The target was a bacterial AtuA-like ferredoxin-fold domain-containing protein, possibly represented here by a single domain. Its binding site lay mainly on β-strands and neighboring loops, which presented both nonpolar and basic side chains.

Target sequence: MSPSHTSDVTMSVPLHRLAHGRTGDKGNRSNISVIAWHPALWDLLVEQVTEARVAEQFALRHPSAVKRHLLPQLQAMNFVLDEVLDGGVNDALNLDSHGKALSFLLLDMQVEVPPHLQTHLVGPER

Starting binder, a 64-residue helical minibinder: MTKEEAKKMMAYFKELIEKNKEEYGDDYDDIKDGISDLLEAIMRDDEEAAEILLERAKKFLKNQ

Predicted starting complex, target first:
């Protein structure tokens, strides 16, 4: 049995369909900035892209802390992740790859999008 | 948008981040640099998204 139409139901989509994201690195800390594609998506992002959900998404990287900071006037947020680069000098050899992978990992997080917001999604859709 | 409009918009967003400095505490520099770098990348690489940012900024520039 094929799935029904998704236009009348909530969709699970990756975060990159709702927001831009980019990793920044300074010393031992990584941060990921996220800005909504459309202002209408902001409340959904605040409700679903939480510290707890992000901690689960990064569980295999073993961050010692995940902290979310909101900037509602810009519809943007930033996650500060401590010790997510797996500490130690030996792991620094993969730092560039791990740094870029952090934003890609966050942006693969699934977000439940109700039908009336689905028209604001970006990227491949069919 | 013009180069001067882009500079004003970036300055305003950086000022907005600075207004929250006490809330961010030790994370302030990371947040400021991270969000600024994201905005600059969008403005450089994605003109459609940059126009959306300009529309957001117009509201804040008018309310100064």

No binder was made or assayed; all structures and binding outcomes were computed. Each variant was built from and compared with the best design up to that point, termed the parent.

## Variant 1: I35M+A41E

In binder helix 2, I35 made a backbone hydrogen bond to target S33, and A41 lay against target R22. The predicted effect of I35M+A41E on binding was favorable, and this variant became the parent. M35 packed against target S33, I35 and A76, while E41 formed a salt bridge with R22. Methionine's flexible reach and the new charge pair could both have contributed.

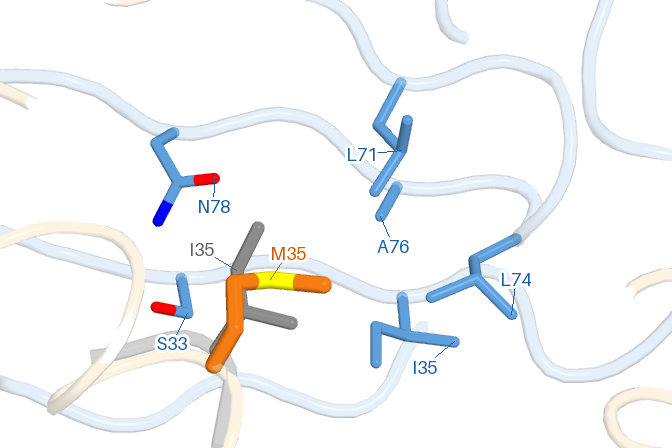
I35M is shown with target S33, I35 and A76, with the old side chain gray, the new one orange and target residues blue. Each close-up shows one of several predicted models, with close polar atoms joined by dashes; the description keeps to bonds found in a majority of the models.

## Variant 2: D37E+A57L

Binder D37 in helix 2 rested on target R22, and A57 in helix 3 grazed target L74. The D37E+A57L variant was expected to bind about as well as the parent, which was retained. E37 formed a salt bridge with R22, and L57 packed against L74. Since R22 already paired with binder E41, a second acidic partner may have added little.

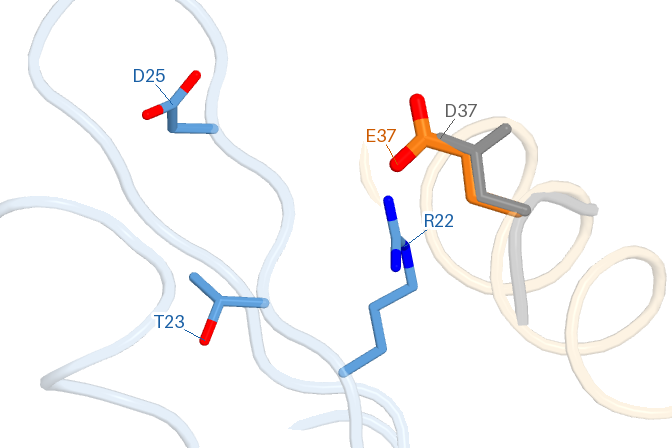
D37E is shown with target R22, T23 and D25.

## Variant 3: D27E+F60Y

Binder D27 in helix 2 formed salt bridges with target R29 and K67, hydrogen-bonded to H69 and touched V80. F60 in helix 3 lay against target Q73. In a word, the prediction for D27E+F60Y was neutral, and the parent stood. E27 kept the links to R29, H69 and V80, and Y60 still met Q73, suggesting that these conservative substitutions preserved the relevant chemistry.

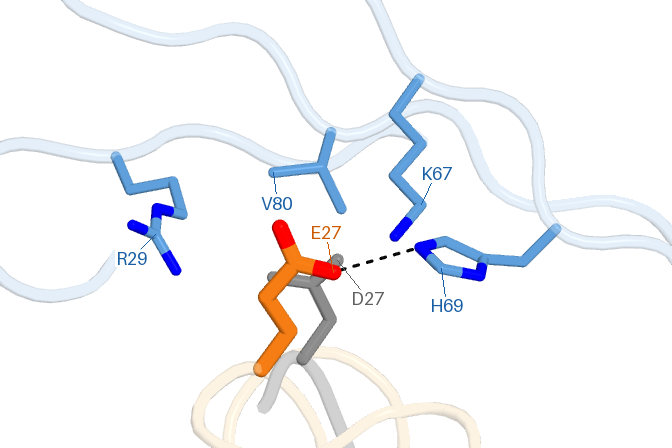
D27E is shown with target R29, K67, H69 and V80.

## Variant 4: D30I+D37A

In binder helix 2, D30 only brushed target R29 and N31, while D37 rested on target R22. Predicted binding strength for D30I+D37A was higher than for the parent, and both substitutions were carried forward. I30 packed against target K26, R29 and N31, A37 retained the R22 contact, and binder D33 gained a salt bridge with K26. Isoleucine may have exploited the nonpolar stems of lysine and arginine, although its contribution was not isolated.

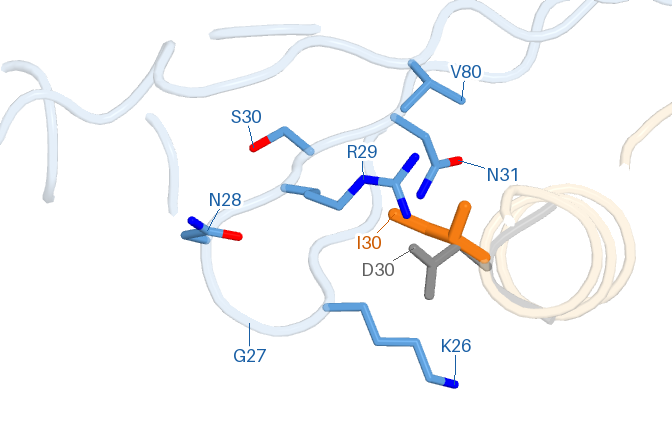
D30I is shown with target K26, R29 and N31.

## Variant 5: D27E+F60I

Binder D27 engaged target R29, H69 and V80, and F60 contacted target Q73. With D27E+F60I, the binder was predicted to bind far less strongly, so the parent was kept. E27 added a salt bridge with target K67 and I60 still touched Q73, but binder M35 and I42 lost contact with target I35. Comparison with variant 3 pointed toward loss of the aromatic ring at position 60, though the two variants had different parents.

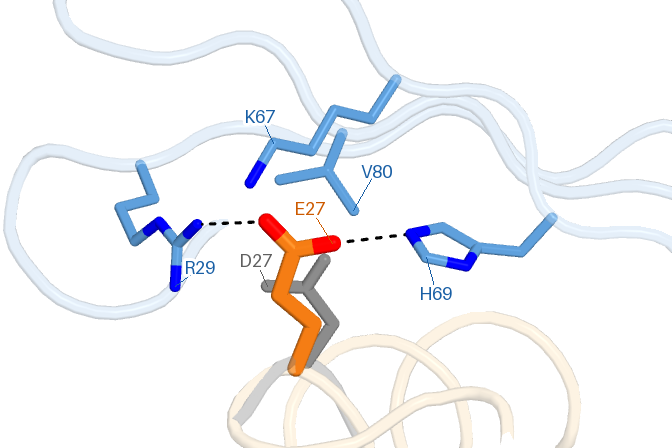
D27E is shown beside target R29, K67, H69 and V80.

## Variant 6: I31W+M35I

In binder helix 2, I31 packed against target H69 and N78, and M35 against target S33, I35 and A76. The I31W+M35I substitutions sharply reduced predicted affinity and were not kept. W31 additionally reached target L71, whereas the restored binder I35 met S33 and N78 but missed target I35 and A76. The shorter, branched side chain or crowding by tryptophan could have been responsible.

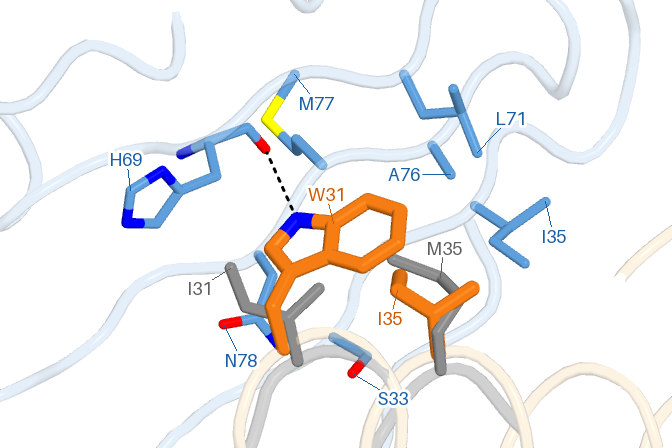
I31W+M35I is shown with target S33, I35, H69, L71, A76 and N78.

## Variant 7: D27G+I30N

Binder D27 bonded with target R29 and H69, while I30 lay across target K26, R29 and N31. The computed effect of D27G+I30N on binding was strongly detrimental, leaving the parent in place. G27 scarcely reached R29, and N30 lost K26. Although binder D26 now paired with R29, this apparently did not replace the lost interactions; glycine may also have destabilized the helix.

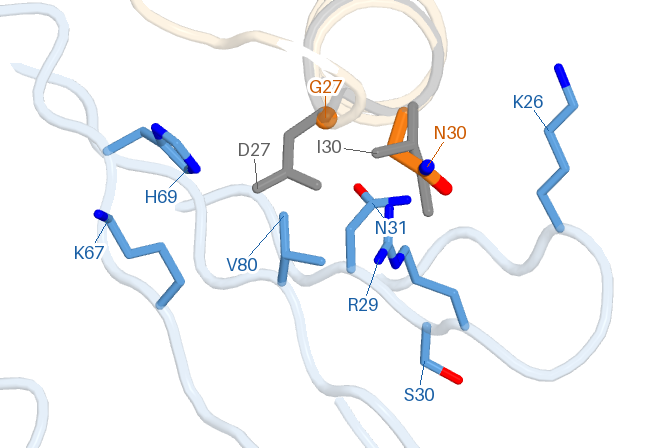
D27G+I30N is shown with target K26, R29, N31 and H69.

## Variant 8: D27L+E41Y

Binder D27 and E41 formed salt bridges with target R29 and R22, respectively. The D27L+E41Y variant was expected to bind much less tightly than the parent and was set aside. L27 lay against R29, and Y41 against target H20 and R22. Both salt bridges and the hydrogen bond to target H69 were gone, and packing alone probably could not compensate.

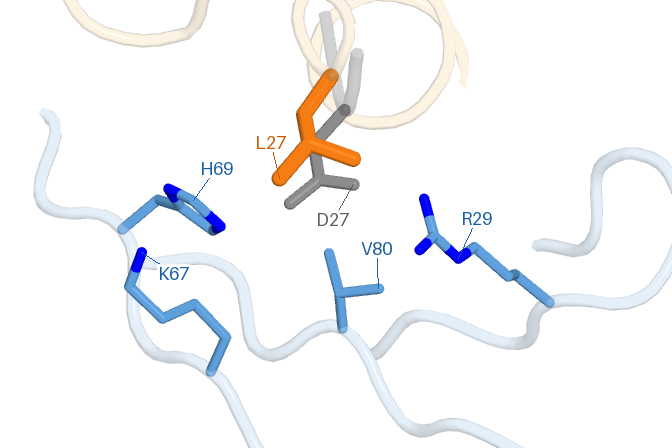
D27L is shown with target R29, K67, H69 and V80.

## Variant 9: I52V+L53A

In binder helix 3, I52 contacted target P39, and L53 contacted target I35, L74 and Q75. In brief, the prediction for I52V+L53A was far worse, and the parent was unchanged. V52 made no consistent target contact, and A53 only grazed L74. Shortening both side chains probably left this largely nonpolar surface poorly covered.

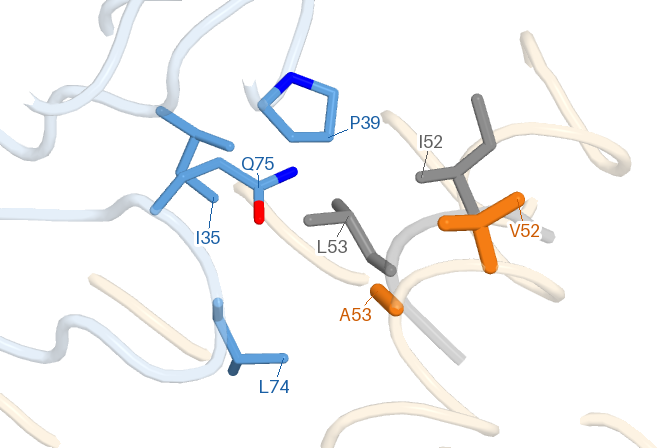
I52V+L53A is shown with target I35, P39, L74 and Q75.

## Variant 10: F13V+I52V

Binder F13 in helix 1 rested on target L74, and I52 on target P39. Modelled binding strength for F13V+I52V was far lower than for the parent, which was retained. V13 still touched L74, but V52 lost P39, and binder M35, L39 and I42 all lost target I35. The smaller side chains may have altered how the helices sat on the site. I52V was never examined alone, so its share remained uncertain.

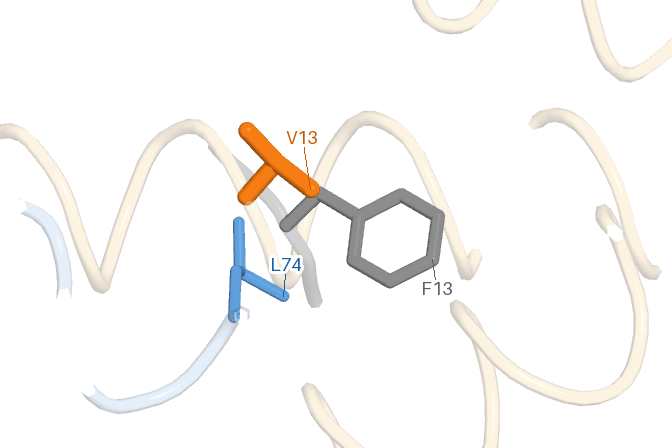
F13V is shown with target L74.

## Variant 11: Y24I+D46H

Binder Y24 in helix 1 packed against target H69 and hydrogen-bonded to the L70 backbone; D46, in a binder loop, skimmed target H20 and W37. With Y24I+D46H, the binder was predicted to bind more strongly, and it became the parent. I24 contacted target H69 and L71, H46 packed against W37, and binder N20 gained contact with L71 and a hydrogen bond to target Q73. Together these gains seemed to outweigh losses that included the tyrosine's hydrogen bond.

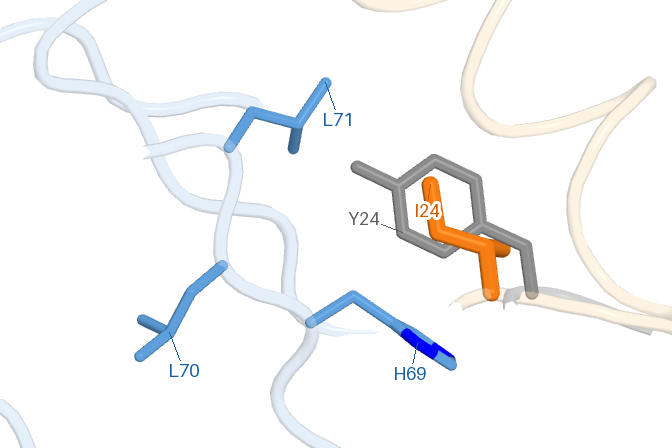
Y24I is shown with target H69, L70 and L71.

## Variant 12: I17M+F60W

Binder I17 in helix 1 touched target L71 and L74, and F60 touched target Q73. The I17M+F60W substitutions were roughly neutral for predicted affinity and were not adopted. M17 kept only L71, and W60 had no stable target contact. New contacts from binder Y12 to Q73 and L74, and from binder L53 to L74, may have offset the losses.

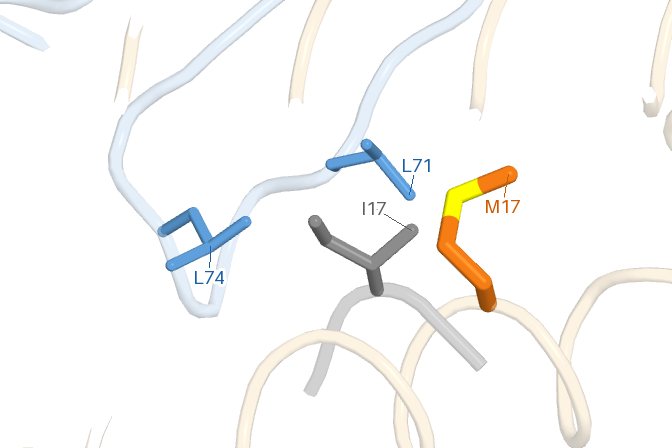
I17M is shown with target L71 and L74.

## Variant 13: D27I+I31N

Binder D27 bonded with target R29 and H69, and I31 packed against target H69, N78 and V80. The predicted effect of D27I+I31N on binding was severely detrimental, and the parent stood. The variant could not be placed reliably on the target, so no new contacts could explain the result. Removing both a charge pair and neighboring nonpolar packing was a plausible cause.

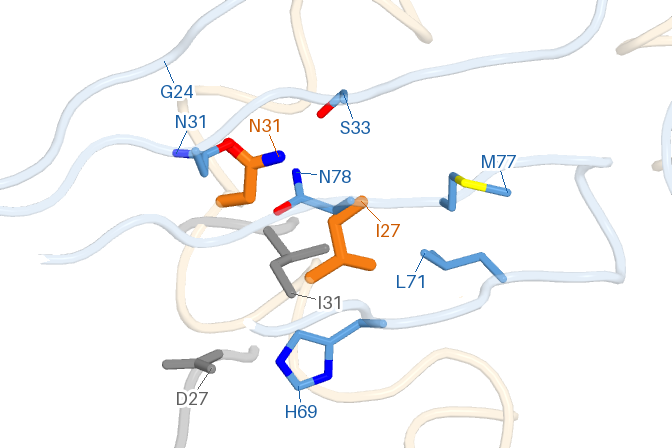
D27I+I31N is shown overlaid on the parent's pose, with target N31, S33, H69 and N78.

## Variant 14: L39M+I52M

Binder L39 in helix 2 contacted target I35, and I52 contacted target P39. The L39M+I52M variant was expected to bind far less tightly than the parent and was dropped. M39 kept its contact, M52 met target H38 instead of P39, and binder M35 lost target I35. These modest shifts hinted at a poorer fit but did not fully explain the size of the effect.

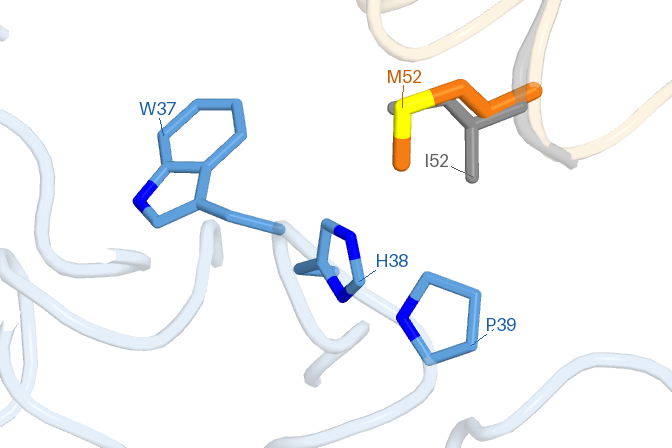
I52M is shown with target W37, H38 and P39.

## Variant 15: I24A+G34R

Binder I24 lay against target H69 and L71, while G34 in helix 2 made only glancing contact with target N31 and S33. Put briefly, the prediction for I24A+G34R was much worse, and the parent remained. A24 hardly reached H69, and R34 packed against target G24 and N31 with its positive charge near target R22. Lost packing and charge repulsion were both likely contributors.

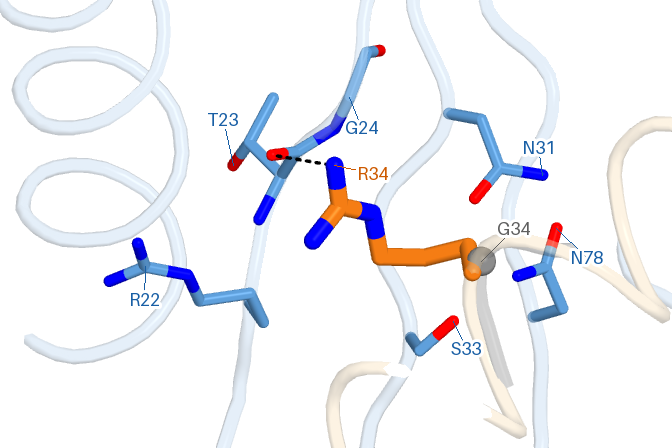
G34R is shown with target R22, G24, N31 and S33.

## Variant 16: L16F+L38K

Binder L16 in helix 1 touched target Q73 and L74, and L38 in helix 2 nestled among target H20, G21, R22, S33, V34 and I35. Computed binding strength for L16F+L38K was far lower than for the parent, which was kept. F16 exchanged L74 for target L71, and binder N20 lost its contacts with L71 and Q73. K38 hydrogen-bonded to H20 but lost G21 and V34 and sat close to R22. Placing a positive charge in this snug position beside arginine was probably costly, though L16F may have contributed.

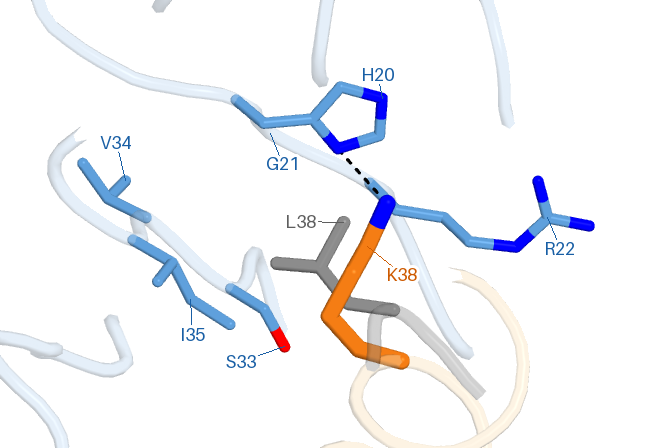
L38K is shown with target H20, G21, R22, S33, V34 and I35.

## Final design

The best design overall was variant 11, which carried Y24I+D30I+I35M+D37A+A41E+D46H and was predicted to bind far better than the starting binder. Its interface was modelled with confidence.

Final sequence: MTKEEAKKMMAYFKELIEKNKEEIGDDYDIIKDGMSALLEEIMRDHEEAAEILLERAKKFLKNQ

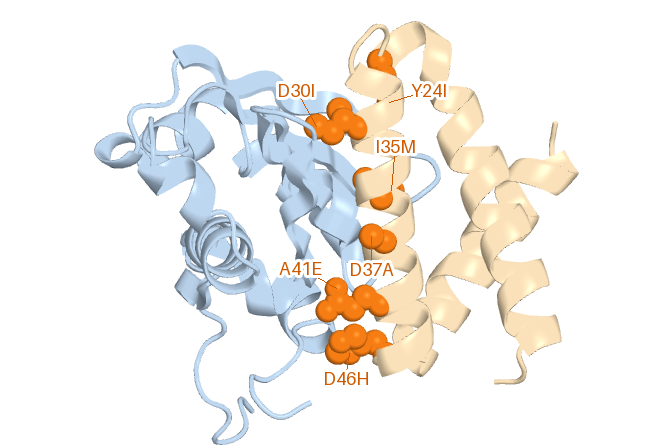
The final complex is shown with the target pale blue, the binder pale orange and side chains that differ from the start as orange spheres.

Because substitutions came in pairs, preferences at single positions remained inferences. The predictions favored a nonpolar face on binder helix 2, with I30, I31, M35, L38, L39 and I42 covering the target strands. They also favored acids matched to the target's basic residues: binder D27 with R29, D33 with K26 and E41 with R22. Small residues sufficed at binder positions 34 and 37. On the flanks, nonpolar binder F13, L16, I17 and I24 covered the target stretch from H69 to L74, while binder H46, I52 and L53 met target W37, P39 and I35, respectively. Binder position 60 appeared to prefer an aromatic ring, even without direct target contact.

The predictions disfavored variants that removed the acid at binder position 27, placed positive charge near target R22 through binder position 34 or 38, or shortened the nonpolar side chains at binder positions 13, 24, 52 and 53. Variants with tryptophan at 31 or methionines at 39 and 52 also fared poorly, suggesting that this site required a close match in shape as well as nonpolar character.